Client: The target is the ribosome assembly RNA-binding protein YhbY from Myxococcia: MSSKLTPRQLRDLRGQGHKLKALVRIGKDGINDSVIAAVDRALSDHELVKVKLIQGCLLDKDEAAQALAKDTRSILVQRIGRTSLLFRKKPPEKKQEKKPVKKPVKKLGGKLGGKPGRKPGKRPLRKDR

My starting antibody Fv is: VH: QVQLQQPGTDLVKPGASVKLSCKASGYTFTVYYMHWVKQRPGQGLEWIGNINPLNGKINQNEKFKNKATLTVDKSSSTAYMHLSSLTSEDSAVYYCAIKGRPGHYWGQGTTLTVSS VL: DIVMTQSQKFMSTSVGDRVSVTCKASQNINGLLAWYQQKPGQSPKALIYSATSRFSGVPDRFTGSGSGTDFTLTISDVQSEDLTEYFCEQFPSNRYTFGGGTKLEIK

Predicted structure:
């Protein structure tokens, strides 16, 4: 099963992303375990997630976008300025645990609010990275 | 591939200072905080602090505030920890690590021995 | 400071068994917890982040669970290489603390 997106699928996701607000914000603390946990949870909940480097974040925007995608095993659909659009398809519903293992919720790196919701071993049927 | 290279051993006398190094390769040095961790023989892990390689900002365990000074050299992708006023309590393995990504990227550690 | 307590220093198990290592935080850490494995003479290896999320390349037999102050690392189908030491660590924005460790030994 291919996990790569066609050019048409990418265009559709970029269009959907235009309307999204950033669910995760990365501040002066940059990318750490808390930020990755927040983005991972947001991807599990929404599949398509916008992440923003806010004022005070000194990370290079291209490097940050690539790192976020790699570390969450997601596709970097688009980066415009300090905003990255990430996509990760949910596993099939009958084999998915609908649970909030992780809590997203944090702006600025190093902070993560919410509740744990992810269980190890519940990967999608096919890894794409 | 990500690597954090540390010297394997260092032997110093009490009262002296030492500068431990951690040379990073295989990733963009400025993206991830560099962490330092102490482990005394047969003991658990103790977080010393971290440094943001892009701007030099430090977060540090208060216990080590007057013991350890963290710096980076971006041009050589190397992080440093300076330990001062060494005593036998400072004899330990010191690790550098990057976190939040592949939490698998730890240096192999420097074994520091403080002995007369 | 947030104190992380691993109440059992040693635990006995057998290859093929299921074992659970516990970690208790002195206050709610909002799931900001990692688990590490450390073999003798080696640097720590991260297994779990955010209490339940497995790092890439970590076998499926390692499972993290818990919330609030009580966290568990469960190893199903224990392998001989798993008979080593495990640490928890909490990740606030500015200070990190480790648990004291739990050594898994052959029964």
């Amino acid at each position: 099963m291919s996990s790569k997106l066609t050019p048409r699928q990418l265009r559709d996701l970029r269009g959907q992303g235009h309307k999204l607000k950033a669910l995760v914000r990365i501040g002066k603390d940059g990318i750490n375990d808390s930020v990755i946990a927040a983005v991972d949870r947001a991807l599990s909940d929404h599949e398509l997630v916008k992440v923003k480097l806010i004022q005070g974040c000194l990370l290079d925007k291209d490097e940050a976008a690539q790192a976020l995608a790699k570390d969450t095993r997601s596709i970097l659909v688009q980066r415009i300025g300090r905003t990255s659009l990430l996509f990760r398809k949910k596993p099939p519903e009958k084999k998915q645990e609908k649970k909030p293992v992780k809590k997203p919720v944090k702006k600025l790196g190093g902070k993560l609010g919410g509740k744990p919701g992810r269980k190890p071993g519940k990967r999608p049927l096919r890894k794409d990275r | 591939q990500v690597q954090l290279q540390q010297p394997g051993t260092d032997l110093v006398k009490p009262g002296a200072s030492v500068k431990l190094s951690c040379k990073a390769s295989g990733y963009t040095f400025t993206v991830y905080y560099m962490h330092w961790v102490k482990q005394r023989p047969g003991q658990g892990l103790e977080w010393i602090g971290n440094i943001n390689p892009l701007n030099g900002k430090i977060n540090q365990n208060e216990k080590f505030k007057n013991k350890a000074t963290l710096t980076v050299d971006k041009s050589s992708s190397t992080a440093y920890m300076h330990l001062s006023s060494l005593t036998s309590e400072d004899s330990a393995v010191y690790y550098c690590a990057i976190k939040g990504r592949p939490g698998h990227y730890w240096g192999q550690g420097t074994t520091l021995t403080v002995s007369s | 400071d947030i104190v992380m307590t691993q109440s059992q220093k040693f635990m006995s198990t057998s290859v093929g068994d299921r074992v659970s290592v516990t970690c208790k935080a002195s206050q709610n850490i909002n799931g900001l917890l990692a688990w590490y494995q450390q073999k003798p003479g080696q640097s720590p290896k991260a297994l779990i982040y955010s209490a339940t999320s497995r790092f890439s390349g970590v076998p499926d037999r390692f499972t993290g669970s818990g919330s609030g102050t009580d966290f568990t690392l469960t190893i199903s189908d224990v392998q001989s290489e798993d008979l080593t030491e495990y640490f928890c660590e909490q990740f606030p924005s500015n200070r990190y603390t480790f648990g004291g460790g739990t050594k898994l030994e052959i029964k």

Where is the site?

Consultant: It spans helical residues, including D33, D40, E63 and D71, and loop residues such as D29, L58, L59 and R73. The starting Fv has no reliable placement. Every structure and outcome here is predicted, with no binding measured. H: and L: mark the binder's heavy and light chains, unprefixed residues are the target's, and numbering is sequential along each chain.

Client: True or false: H:L54→F, L:G31→A and L:L32→V together would weaken binding.

Consultant: True, a loss is predicted. Neither design settles into a dependable pose, so contacts cannot explain it.

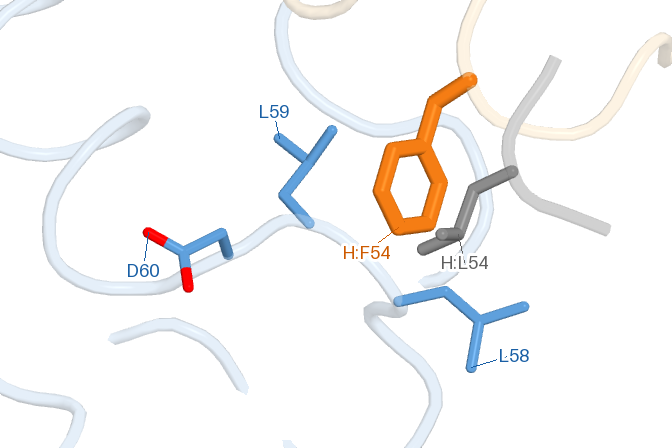
H:L54→F near L58, L59 and D60, with the old side chain gray, the new one orange and target residues blue. Dashes in these pictures mark polar contacts in a single prediction; the text goes by what most predictions agree on, which may be fewer bonds.

Client: Is H:T28→S expected to increase affinity?

Consultant: Yes, an increase is expected. A pose emerges in which this CDR-H1 serine hydrogen-bonds to E63. Threonine also has a hydroxyl, so shedding its methyl may ease the fit. This becomes the running best, the base for further substitutions.

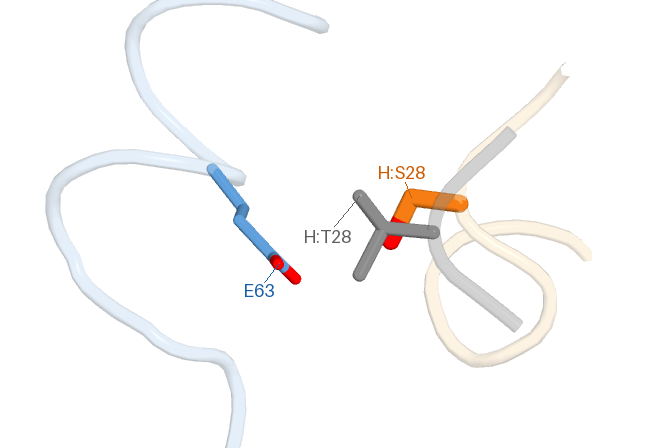
H:T28→S beside E63.

Client: What should I expect from H:Y32→F, H:P102→L and L:F91→Y?

Consultant: Probably much weaker binding. The pose becomes uncertain. Previously H:Y32 hydrogen-bonded to D71, H:P102 rested against K70 and L:F91 against D33. Phenylalanine lacks tyrosine's hydroxyl, a plausible cause, though the substitutions cannot be separated.

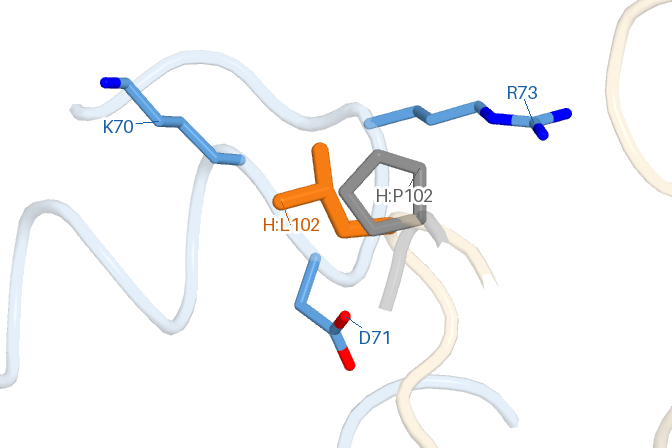
H:P102→L near K70, D71 and R73.

Client: True or false: H:K99→S would cost some binding.

Consultant: False; a large gain is predicted. The CDR-H3 lysine only grazed D33, despite their opposite charges, while serine hydrogen-bonds to it. A short donor seems to fit better here. This is the new running best.

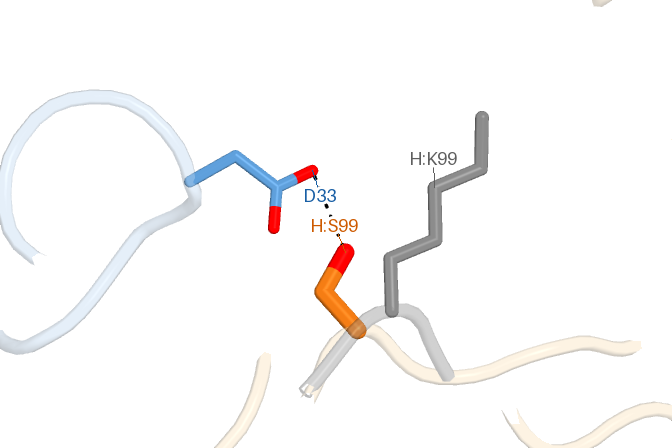
H:K99→S beside D33, with the old binder overlaid on the new pose.

Client: Should H:L54→V raise affinity?

Consultant: No; a decrease is expected. In CDR-H2, leucine lay against L58 and L59, whereas the shorter valine reaches only L58. The pose shifts: L:L32 meets S34, but H:Y33 leaves N32, H:P102 leaves K70, and L:Y96 loses its hydrogen bond to D33.

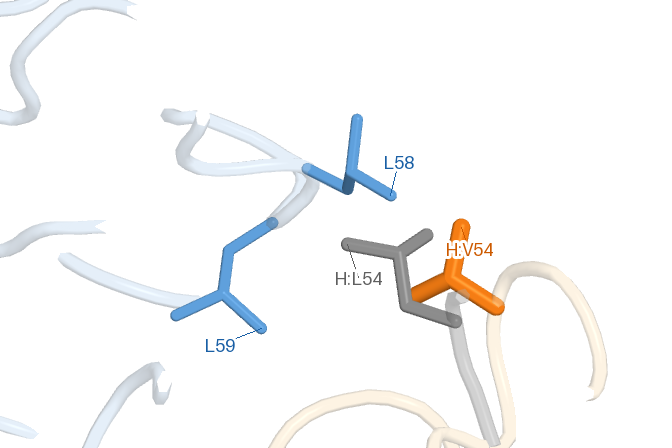
H:L54→V beside L58 and L59.

Client: What is the likely outcome of H:S28→D, H:T30→M and H:S99→T?

Consultant: Probably diminished binding. The pose moves, and aspartate replaces the hydrogen bond to E63 with a like charge beside it, making repulsion my suspect. H:T99 still bonds to D33, and H:M30 skims L59 as threonine did.

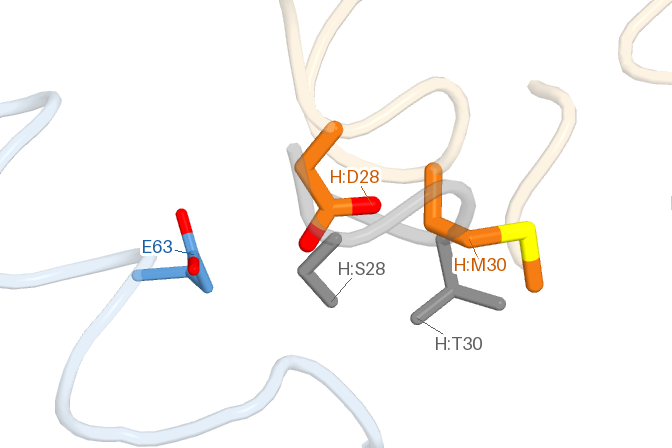
H:S28→D and H:T30→M, shown with E63.

Client: True or false: H:V31→A would weaken binding.

Consultant: True, and the predicted loss is large. This CDR-H1 valine lightly touched I31, L59, E63 and A67; with alanine, no dependable pose remains. Valine may fill a hollow that matters more than those faint contacts suggest.

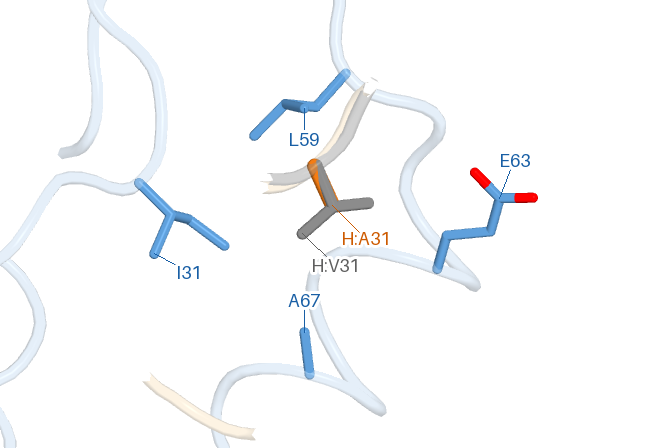
H:V31→A among I31, L59, E63 and A67, with the variant overlaid on the earlier pose.

Client: Are H:R101→I, H:P102→G and L:P92→L expected to increase affinity?

Consultant: Yes, a gain is expected. Position H:101 gives up its packing against I36 and D71 but retains backbone hydrogen bonding to D71. Proline lay against K70 and R73, while glycine just brushes D71 and R73. L:92 loses a faint touch on S34, and L:N94 gains contact with N32. Removing prolines may let the loops settle, but these contacts don't clearly explain the gain. All three carry forward.

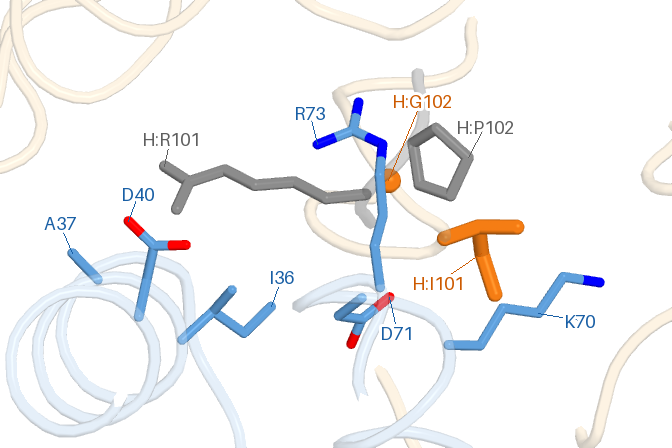
H:R101→I and H:P102→G near I36, D40, K70, D71 and R73.

Client: What do you expect from H:G56→D with L:S53→R?

Consultant: Probably improved binding. In CDR-L2, serine hardly reached D40; arginine lies against it and forms a salt bridge, despite the positive R73 and R88 nearby. H:56 makes no lasting contact either way, so I suspect the bridge, though it isn't isolated. Both join the running best.

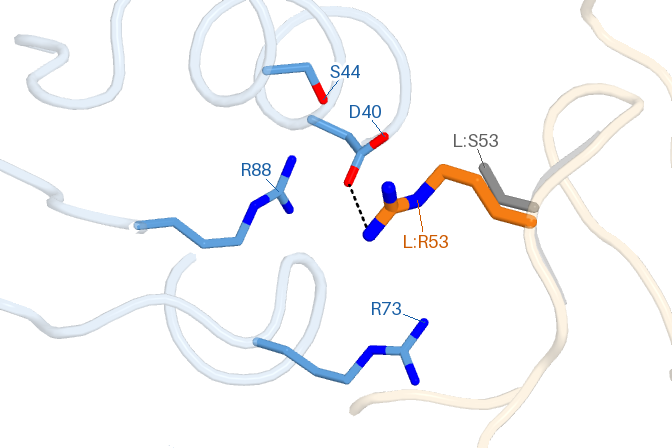
L:S53→R with D40, S44, R73 and R88.

Client: True or false: L:R54→E would cost some binding.

Consultant: False; binding is predicted to hold about level. A glancing contact with R73 becomes a hydrogen bond from the binder's backbone. The new negative charge forms no salt bridge, which may be why little changes. The running best stands.

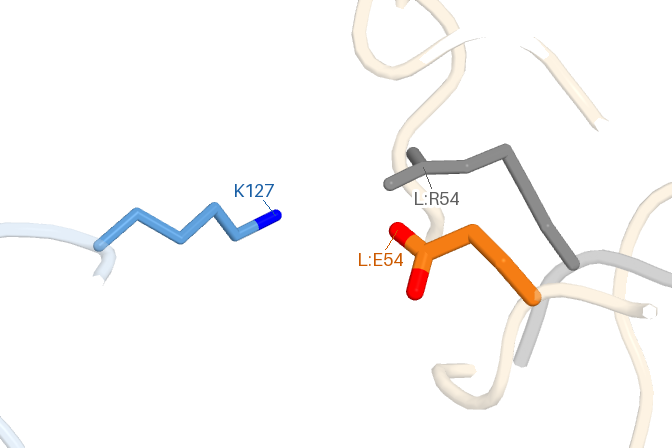
L:R54→E, shown with K127.

Client: Should H:N55→L with L:F91→D increase affinity?

Consultant: No; a large decrease is expected, with a different pose. H:N55 hydrogen-bonded to the K28 backbone, which leucine's side chain cannot do; it meets L58 instead. In CDR-L3, aspartate replaces the ring against D33, putting negative charges together. Either could be responsible.

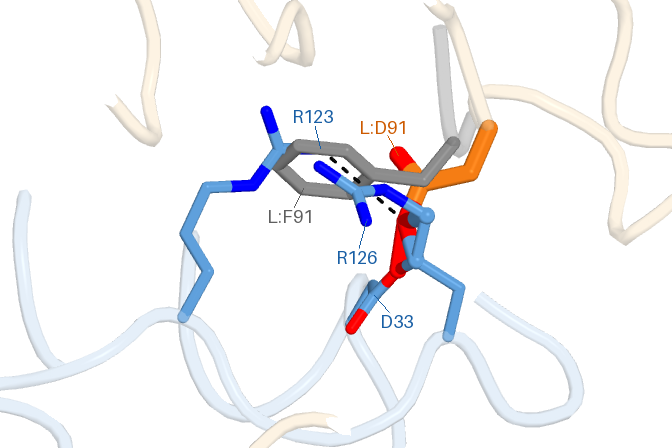
L:F91→D with D33, R123 and R126, the old binder overlaid on the new pose.

Client: What is the expected outcome of H:L54→V on the current running best?

Consultant: Probably unchanged binding. This time valine reaches both L58 and L59, although the pose shifts and H:S28 loses its bond to E63. Its effect appears to depend on the surrounding design. Leucine stays.

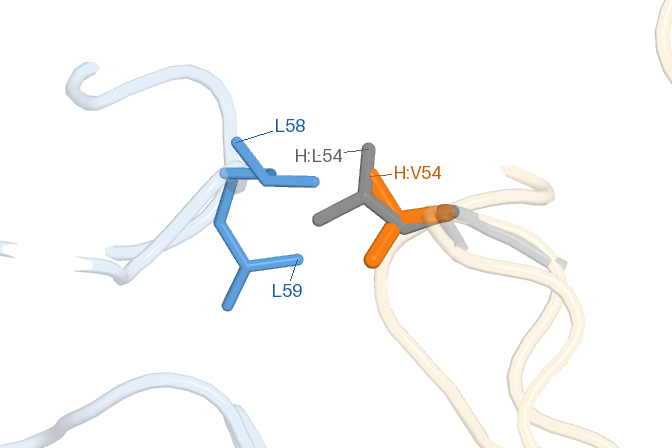
H:L54→V beside L58 and L59, with the old binder overlaid on the new pose.

Client: True or false: H:L54→F alone would weaken binding.

Consultant: True, with a large predicted loss. The ring touches L58 but loses L59, and new contacts from L:Y49 to A37 and the D33 backbone don't compensate. Together with the valine results, this suggests that fitting against both leucines matters more than hydrophobic bulk.

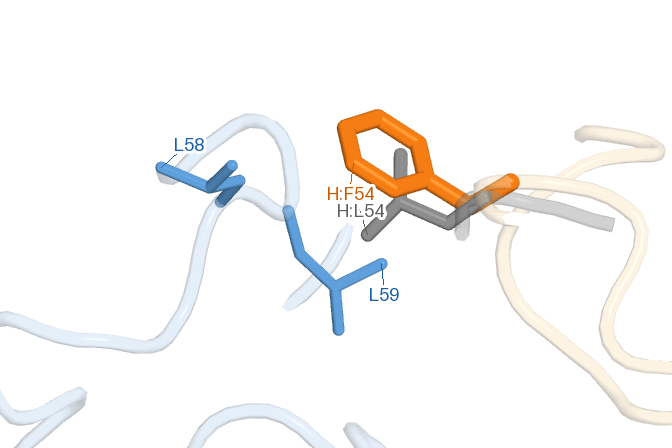
H:L54→F beside L58 and L59.

Client: Is L:Y96→N expected to raise affinity?

Consultant: No; it is expected to fall. The CDR-L3 tyrosine both pressed against D33 and hydrogen-bonded to it. Asparagine can donate a hydrogen bond but seems too short, merely grazing D33. L:N94 also loses N32.

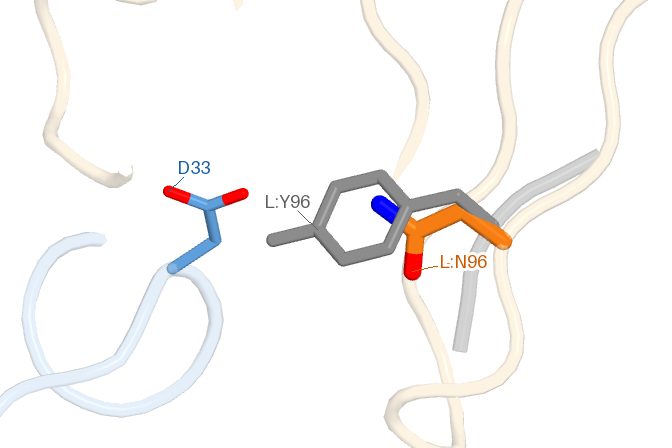
L:Y96→N beside D33.

Client: What would H:T30→I, H:Y33→W and H:N52→D do?

Consultant: Probably weaken binding greatly. H:Y33 and H:N52 hydrogen-bonded to the D29 backbone, with the tyrosine also covering D29, I31 and N32. The pose shifts: isoleucine grazes R73 rather than L59 and E63, tryptophan skims D40 and R73, and aspartate forms a salt bridge with R73. H:S28, H:N55 and H:K57 lose E63, K28 and D29, respectively. The bridge seems poor compensation for that network, though no single substitution can be blamed.

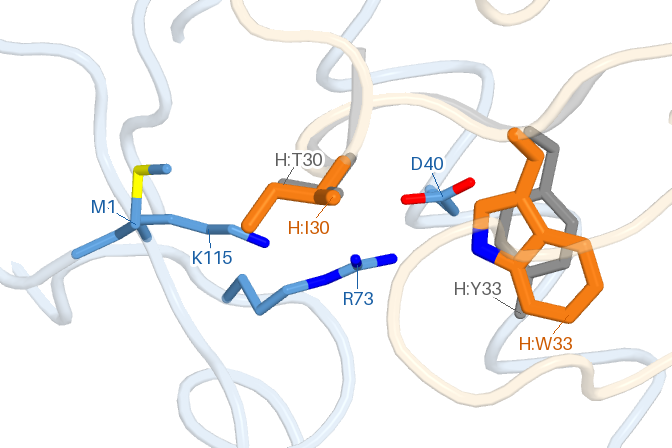
H:Y33→W and H:T30→I with M1, D40, R73 and K115, the old binder overlaid on the new pose.

Client: True or false: H:H104→F would cost some binding.

Consultant: True, a loss is predicted. Both rings only brush D33, but L:Y96 no longer sits snugly against that aspartate. This CDR-H3 histidine may help indirectly, by supporting the tyrosine's position.

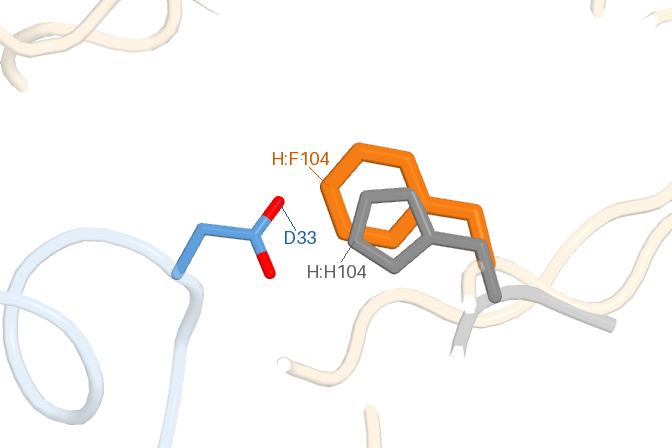
H:H104→F near D33.

Client: Should H:G100→A, H:G102→D and L:N30→W increase affinity?

Consultant: No; a steep decrease is expected. H:100 loses its light touch on I36. Backbone hydrogen bonds vanish from H:102 to D71 and from L:30 to R41, with tryptophan finding no lasting partner. CDR-H3 may need glycine's flexibility, but the individual effects are unresolved.

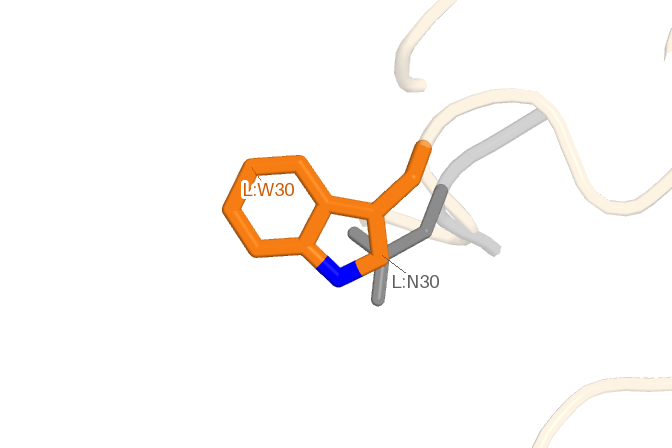
L:N30→W, with no target residue close enough to be drawn.

Client: Which design is best overall?

Consultant: The one carrying H:T28→S, H:G56→D, H:K99→S, H:R101→I, H:P102→G, L:S53→R and L:P92→L. It is predicted to bind far better than the start, with a confidently modelled interface.

Its sequence is: VH: QVQLQQPGTDLVKPGASVKLSCKASGYSFTVYYMHWVKQRPGQGLEWIGNINPLNDKINQNEKFKNKATLTVDKSSSTAYMHLSSLTSEDSAVYYCAISGIGGHYWGQGTTLTVSS VL: DIVMTQSQKFMSTSVGDRVSVTCKASQNINGLLAWYQQKPGQSPKALIYSATRRFSGVPDRFTGSGSGTDFTLTISDVQSEDLTEYFCEQFLSNRYTFGGGTKLEIK

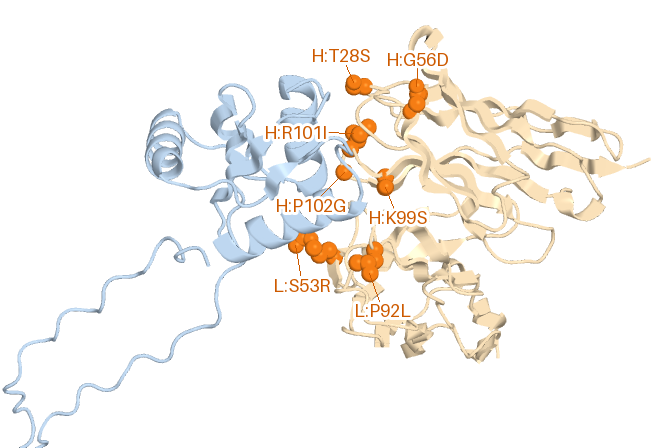
The whole final complex, with the target pale blue, the binder pale orange and side chains that differ from the start as orange spheres.

Client: So what does this target want from a binder?

Consultant: The predictions favor well-placed hydrogen-bond donors facing its acidic residues: small serines at H:28 for E63 and H:99 for D33, and tyrosines at H:32 for D71 and L:96 for D33. L:F91 also covers D33, while the backbone of H:I101 and H:G102 holds D71.

Along the K28–D29 loop, they favor keeping H:Y33, H:N52 and H:N55 for backbone hydrogen bonds. Positive side chains suit H:57 opposite D29 and L:53 opposite D40. Medium-sized aliphatic residues suit H:31, where valine beats alanine, and H:54, which should reach both L58 and L59.

They argue against phenylalanine at H:54 or H:104 and asparagine at L:96. Less certainly, because those substitutions came in groups, they disfavor negative charges beside E63 or D33 and replacing the CDR-H3 glycines.